The target was the bacterial endoribonuclease YbeY, an enzyme involved in ribosomal RNA maturation. The site was a face of its β-sheet, together with a neighboring helix and loops.

Target sequence: MTEGGTVSEVSPYEITVSGRLGALQHADVRAAVARVFDGEGRAVVLSVTFVGRDTMRCLNATHKDHDWPTDVLAFALTDPCGRTAGDVYVCPWIAAREARQRGLPLREELLRLVIHGALHALGYDHPDDAGRTRSPMWRRQERYVGMLA

The starting design was a 92-residue minibinder that met this surface with two helices and the loop between them.

Starting sequence: MSYDLDDIDEVDFEGDPEDREEFRELLNGLKGLIKYLAESGYDKQLEQLLKRIILIAKSSKVIRKFLDFLLKKGVISEKTYDNLIKEVKKKE

The predicted pose of the binder on its target:
């Protein structure tokens, strides 16, 4: 039987999660990333770390990208052969504030940020302006959010 | 070069029990990436990742034990270790 053939079993050691969050279990994060990897036909080593507001501020300052939301930071490492690894940081506190202000479910917003980081780790990018929501990356992101939210 | 980092869970970190537990959870989430970067020869990227871990960690005691472990396993060079220890001292 294929019961044990879940996406996580195909590449489970490559998706790791740490840090505390209240609205989402680490397993939910791993499942969301695995769904993205399956849908894209590709898996990379990815770490997702949930951090507090002060830690995110420090990380963002070293990144120096003022156009990025402070609720998520993603570092993609692509070798010449096209393989990538990813290092994603999410701030649940900022995500919760944004979700409340927009009237969105917190779980959905956290999953959106995780999916966003996973797509960046796979090498997708987007413009930093209004064209972001028209980008191929945004469309892929929202498709996965719709599957999981 | 292939690194086995599974014995990191057996490292006797020093310091407050809550800091040790929090740090172990962080490392369990990052050891796969650390191994990948080290085995792939991405030493610069590995150093940058380790600097981020230093920023995240709450206690210099747990970080120092972790860096000692990486040095002994050959995951990082002595020069890289010295650079990272300077970063730890900035936090203190």
């Amino acid at each position: 039987m294929t019961e044990g053939g879940t996406v996580s079993e195909v590449s489970p050691y490559e998706i790791t999660v740490s840090g505390r969050l209240g609205a989402l279990q680490h397993a939910d994060v791993r499942a969301a990333v695995a769904r993205v990897f399956d849908g894209e036909g590709r898996a990379v080593v990815l770490s997702v770390t949930f951090v507090g507001r002060d830690t995110m501020r420090c990380l963002n300052a070293t990144h120096k990208d003022h156009d990025w939301p402070t609720d998520v930071l993603a570092f993609a490492l692509t070798d010449p052969c096209g393989r990538t690894a990813g290092d994603v940081y999410v701030c649940p506190w900022i995500a919760a504030r944004e979700a409340r202000q927009r009237g969105l479910p917190l779980r959905e917003e956290l999953l959106r940020l995780v999916i966003h980081g996973a797509l960046h780790a796979l090498g997708y990018d987007h413009p930093d302006d209004a064209g972001r929501t028209r980008s191929p990356m945004w469309r892929r992101q929202e498709r996965y959010v719709g599957m999981l939210a | 070069m292939s690194y086995d980092l599974d014995d990191i869970d057996e490292v006797d970190f020093e310091g407050d029990p809550e800091d040790r537990e929090e740090f172990r959870e962080l490392l369990n989430g990052l050891k796969g990436l650390i191994k990948y970067l080290a085995e792939s020869g991405y030493d610069k990227q590995l150093e940058q990742l380790l600097k981020r871990i230093i920023l995240i960690a709450k206690s210099s005691k747990v970080i120092r034990k972790f860096l000692d472990f990486l040095l002994k396993k050959g995951v990082i060079s002595e020069k890289t270790y010295d650079n990272l220890i300077k970063e730890v001292k900035k936090k203190e």

All structures and outcomes here were computed from models of the complex, and none was measured. Each mutant was built on the best design so far and compared with it. Changes are always to the binder.

The first mutant was Y36Q/Q45I. In the binder's first helix, Tyr36 lay against the target's Val45 and Ala85, while Gln45 in the second helix rested on target Leu77. The mutant ranked far lower than the start and was dropped. It could not be placed reliably on the target. Losing the aromatic cover over a nonpolar patch may have mattered, though either change could have been responsible.

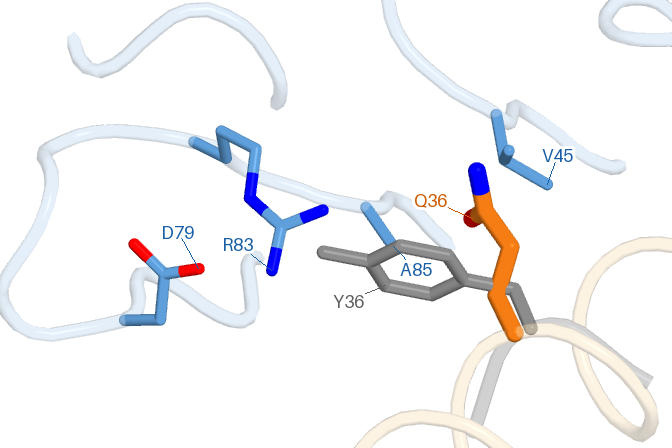
Y36Q, laid onto the earlier design's pose, near target Val45, Asp79, Arg83 and Ala85, with the old side chain gray, the new one orange and the target's residues blue. Throughout, dashed lines are the polar contacts of just the one model drawn; the text counts only contacts that most of the models share.

N28G/L30Q altered the first helix, where Asn28 had no consistent partner and Leu30 only grazed target Ser47, Thr49 and Asp87. This mutant was predicted to bind far better and became the best design so far. Gln30 formed a hydrogen bond to target Thr49, and Gly28 brushed Thr16. An amide probably suited these polar strand residues better than leucine did, although the glycine may have contributed too.

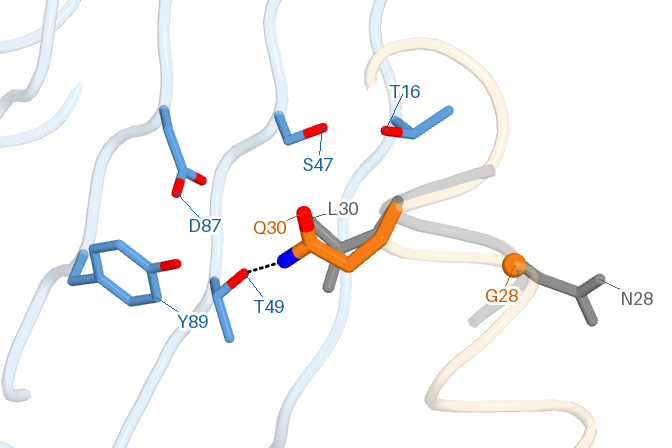
L30Q and N28G with target Thr16, Ser47, Thr49, Asp87 and Tyr89.

Next came L33Y/L55Q. Leu33, in the first helix, sat against target Val45 and Asp87, and Leu55, in the second, skimmed the target helix from Thr55 to Thr62. The pair was computed to be strongly unfavorable. Tyr33 lay over target Ala85, Gly86 and Asp87 but left Val45, while Gln55 met Leu59 and hydrogen-bonded to Thr62 and His63. The new bonds evidently did not compensate, perhaps because tyrosine fitted the sheet less well than leucine.

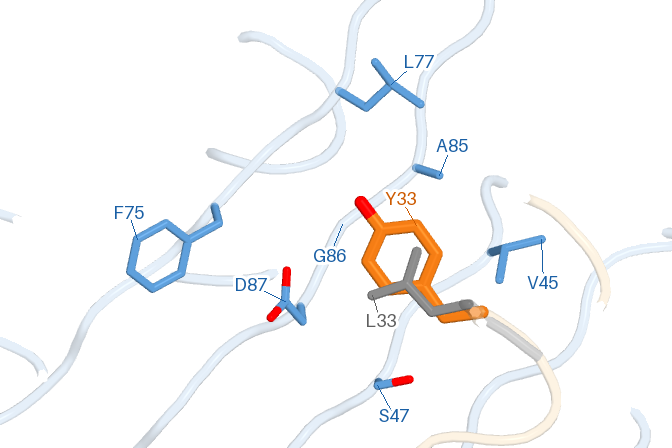
L33Y with target Val45, Ser47, Phe75, Leu77, Ala85, Gly86 and Asp87.

In Y42N/R52L, the loop residue Tyr42 had touched target Leu77 and hydrogen-bonded to Asp79. Arg52, in the second helix, had lain against target Leu59, His63, Phe75 and Tyr89, with a salt bridge to Asp87 and a hydrogen bond to Tyr89. Predicted binding was much worse. Asn42 kept the bond to Asp79 but lost Leu77, and Leu52 retained only His63 and Phe75. Leucine cannot pair with a carboxylate, so the missing salt bridge was a plausible cost.

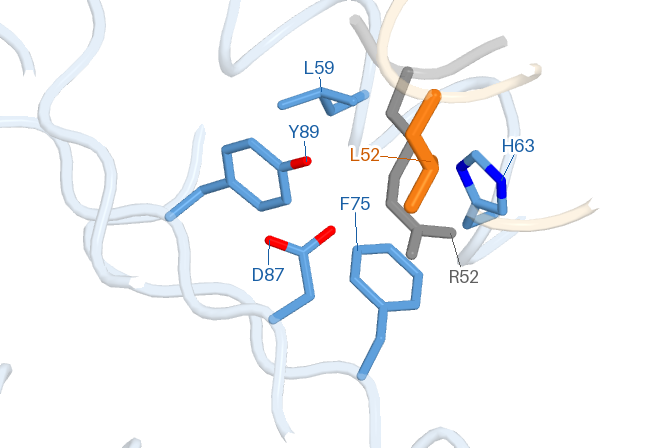
R52L with target Leu59, His63, Phe75, Asp87 and Tyr89.

G32W/Q48H changed two positions that had little contact. Gly32, in the first helix, was just within reach of target Glu14, Thr16 and Val45, and Gln48, in the second, grazed His63. The mutant ranked higher, so both changes joined N28G/L30Q in the best design so far. Trp32 settled against target Glu14 and Thr16, whereas His48 found no lasting partner. Binder Leu33 gained contact with target Ala85 and Gly86, and Ile56 with Leu59, although the Gly29 backbone lost its bond to target Ser47. The gain probably came from a side chain covering sheet surface that glycine had left open.

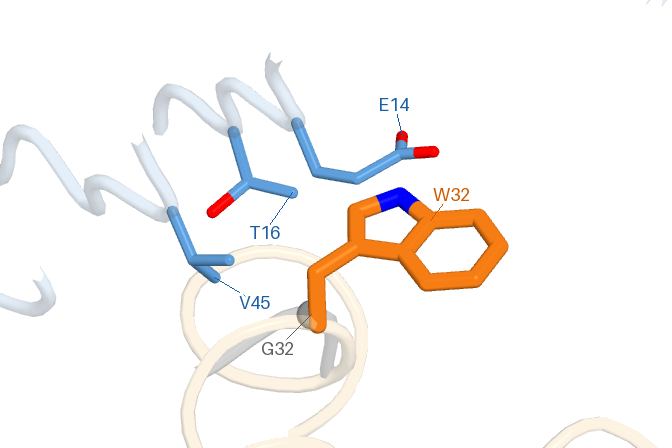
G32W with target Glu14, Thr16 and Val45.

Y36M/I56L followed. Tyr36 now touched target Val45, Arg83 and Ala85 and hydrogen-bonded to Asp79, while Ile56, in the second helix, contacted Thr55, Leu59 and Tyr89. The result ranked far lower. Met36 kept only Ala85, and Leu56 moved away from the target helix to lie against Thr49 and Tyr89. Other contacts shifted as well. Both replacements were hydrophobic, which suggested that shape, or the tyrosine hydroxyl, mattered beyond nonpolar character.

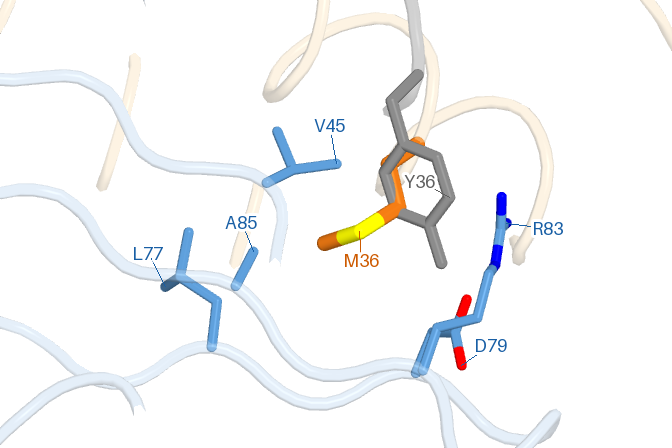
Y36M with target Val45, Leu77, Asp79, Arg83 and Ala85.

L33I/R52Y replaced Leu33, seated on target Val45, Ala85, Gly86 and Asp87, and Arg52, which paired with Asp87 beside Leu59, Phe75 and Tyr89. The mutant was predicted to bind much worse, and no dependable arrangement of the complex emerged. Tyrosine lacks arginine's charge, and isoleucine branches closer to the backbone than leucine, so either could have upset the fit around target Asp87.

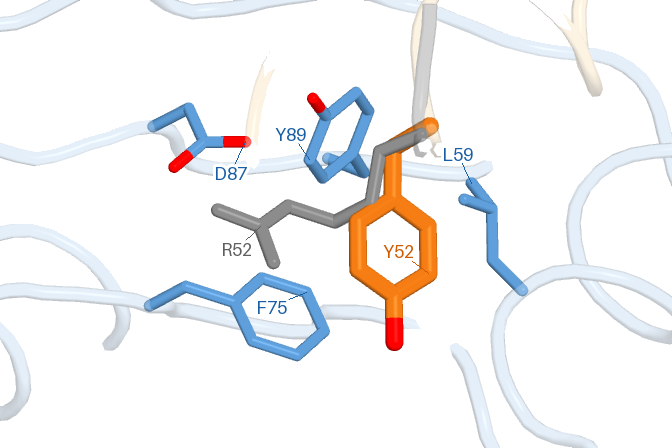
R52Y, laid onto the earlier design's pose, with target Leu59, Phe75, Asp87 and Tyr89.

L33H/Q45I changed the same leucine on the sheet, along with Gln45 and its contact to target Leu77. These changes were computed to be highly unfavorable, and the binder's position was uncertain. A polar ring may have been a poor match for target Val45 and Ala85. However, Q45I had also been in the first mutant, so histidine could not be singled out.

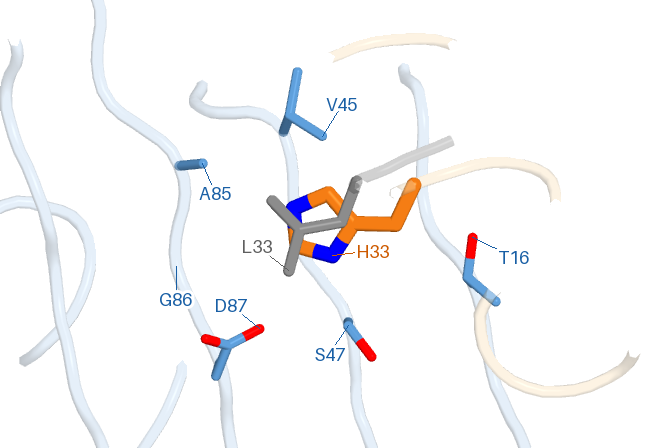
L33H with target Thr16, Val45, Ser47, Ala85, Gly86 and Asp87.

L33E/L55F paired another change at Leu33, next to target Val45 and Asp87, with one at Leu55, which by then rested on target Leu59. It ranked far below the best design so far and gave no trustworthy model of the interface. Glutamate would have brought negative charge close to Asp87, a likely penalty, while the effect of the phenylalanine remained unknown.

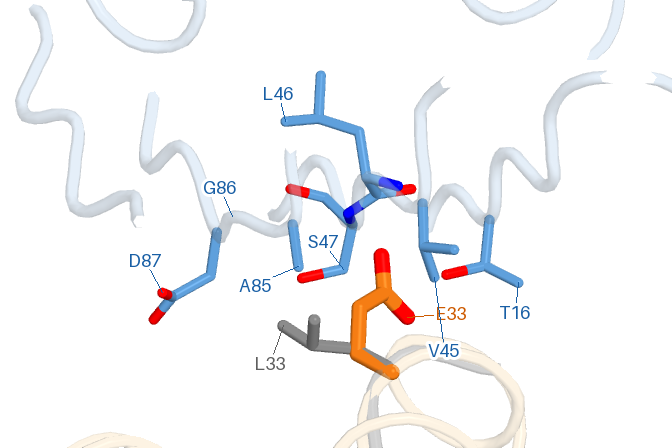
L33E, laid onto the earlier design's pose, with target Thr16, Val45, Leu46, Ser47, Ala85, Gly86 and Asp87.

L49F/R52Q involved two second-helix residues that both met target Asp87, Leu49 through packing and Arg52 through its salt bridge. The computed effect was strongly unfavorable, with no well-defined placement on the target. Glutamine is shorter than arginine and neutral, and phenylalanine might have crowded the same spot. Every replacement tried at position 52 had removed the positive charge, which hinted that the charge mattered.

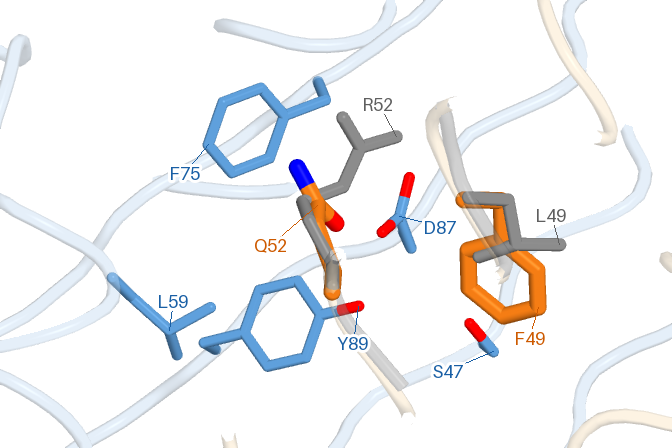
R52Q and L49F, laid onto the earlier design's pose, with target Ser47, Leu59, Phe75, Asp87 and Tyr89.

In E25F/Y36F, first-helix Glu25 had only brushed target Ser18 and Gly19, while Tyr36 had covered Val45, Arg83 and Ala85 and bonded to Asp79. This mutant was predicted to bind far worse, and its contacts could not be assigned with confidence. Phe36 kept the ring but lacked the hydroxyl, consistent with a role for the Asp79 bond. A hydrophobic ring at position 25, on the edge of the site, could also have done harm.

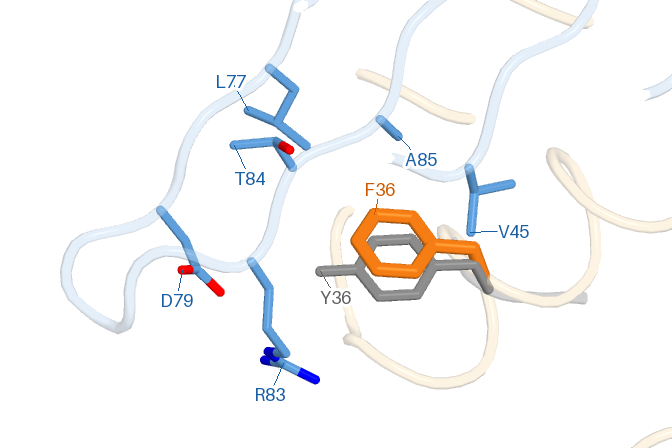
Y36F with target Val45, Leu77, Asp79, Arg83, Thr84 and Ala85.

L33F/K58F exchanged Leu33, in its seat between target Val45 and Asp87, and Lys58, a loop residue without a regular target contact. The mutant ranked much lower, and the modelled complex was unreliable. As with tyrosine, a ring may have been too bulky at position 33, though an indirect effect of Phe58 could not be excluded.

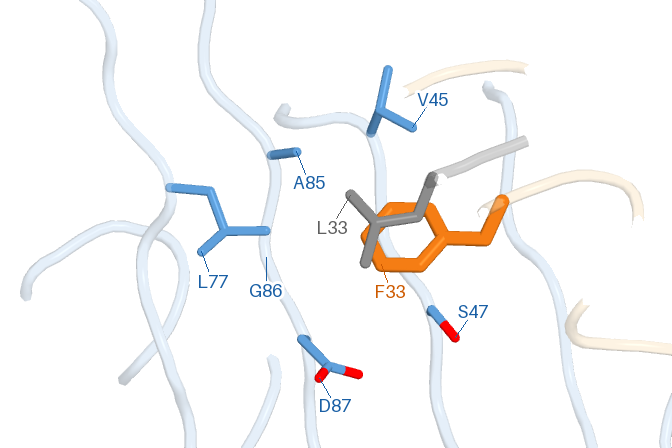
L33F with target Val45, Ser47, Leu77, Ala85, Gly86 and Asp87.

L33A/L37V shortened two first-helix leucines: Leu33, on target Val45 and the Ala85 to Asp87 stretch, and Leu37, at the fringe of Leu77. Predicted binding was again far worse. Val37 made firmer contact with target Leu77, but Ala33 only grazed Val45 and Leu77. Binder Tyr36 also lost its bond to target Asp79, Tyr42 left Leu77, and Ile56 left Leu59. Alanine probably left a gap that loosened the surrounding interface.

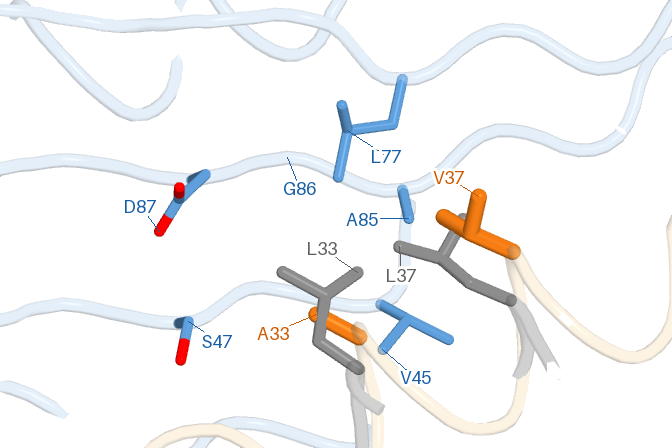
L33A and L37V with target Val45, Ser47, Leu77, Ala85, Gly86 and Asp87.

R20E/W32N reversed the charge at first-helix Arg20, which made no persistent target contact, and replaced Trp32, which lay on target Glu14 and Thr16. The mutant ranked about level with the best design so far and was not carried forward. Asn32 hydrogen-bonded to Glu14 and stayed against Thr16. Tryptophan therefore seemed dispensable, with a small polar side chain apparently able to serve the same target residues.

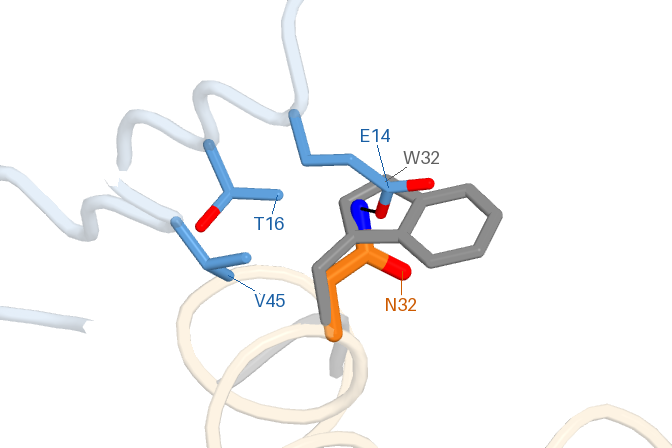
W32N with target Glu14, Thr16 and Val45.

G29A/Y42N changed Gly29, whose backbone in the first helix hydrogen-bonded to target Thr16, and Tyr42, which rested on Leu77 and Asp79. The combination was computed to be very unfavorable. The Ala29 backbone bonded to target Ser47 instead, and Asn42 merely brushed Thr78. Binder Gln30 lost its bond to target Thr49, Trp32 left Thr16, and Leu33 left Ala85. The added methyl may have displaced the helix from its close approach to the sheet, though the loss of the Tyr42 ring was also a plausible cause.

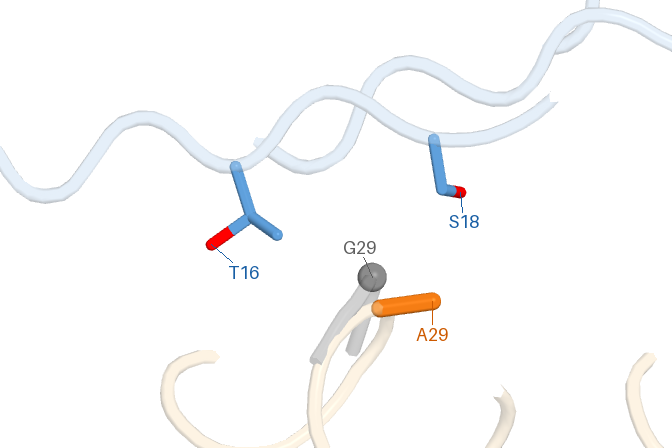
G29A with target Thr16 and Ser18.

The best design overall was N28G/L30Q/G32W/Q48H. It ranked far higher than the start, and its interface was predicted with confidence.

Final sequence: MSYDLDDIDEVDFEGDPEDREEFRELLGGQKWLIKYLAESGYDKQLEHLLKRIILIAKSSKVIRKFLDFLLKKGVISEKTYDNLIKEVKKKE

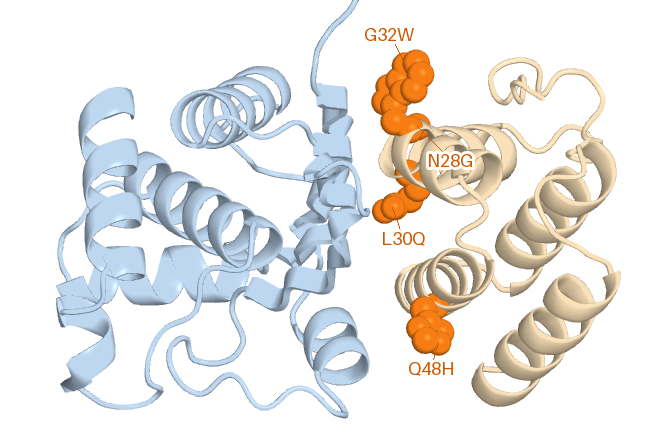
The whole final complex, with the target pale blue, the binder pale orange and the side chains that differ from the start shown as orange spheres.

Since every mutant carried two changes, the preferences at single positions remained inferences. Along the binder's first helix, the predictions favored glycine at 29, close to target Thr16, and a polar side chain at 30, where glutamine bonded to Ser47 and Thr49 in the final model. Position 32 appeared to benefit from reaching target Glu14 and Thr16, with either tryptophan or asparagine. Leucine was favored at 33, over target Val45 and Ala85 to Asp87, and tyrosine at 36, where it combined packing with a hydrogen bond to Asp79.

In the loop and second helix, the predictions favored keeping Tyr42 and Gln45 against target Leu77, Leu49 beside Asp87, and Leu55 and Ile56 against the target helix at Leu59. Arginine suited position 52, lying along target Phe75 and Tyr89 while pairing with Asp87. The changes to avoid, as far as these predictions showed, were smaller, β-branched, aromatic or acidic residues at 33, loss of the charge at 52, and replacement of either tyrosine. The gains came where the binder had scarcely touched the sheet, with its established contacts left in place.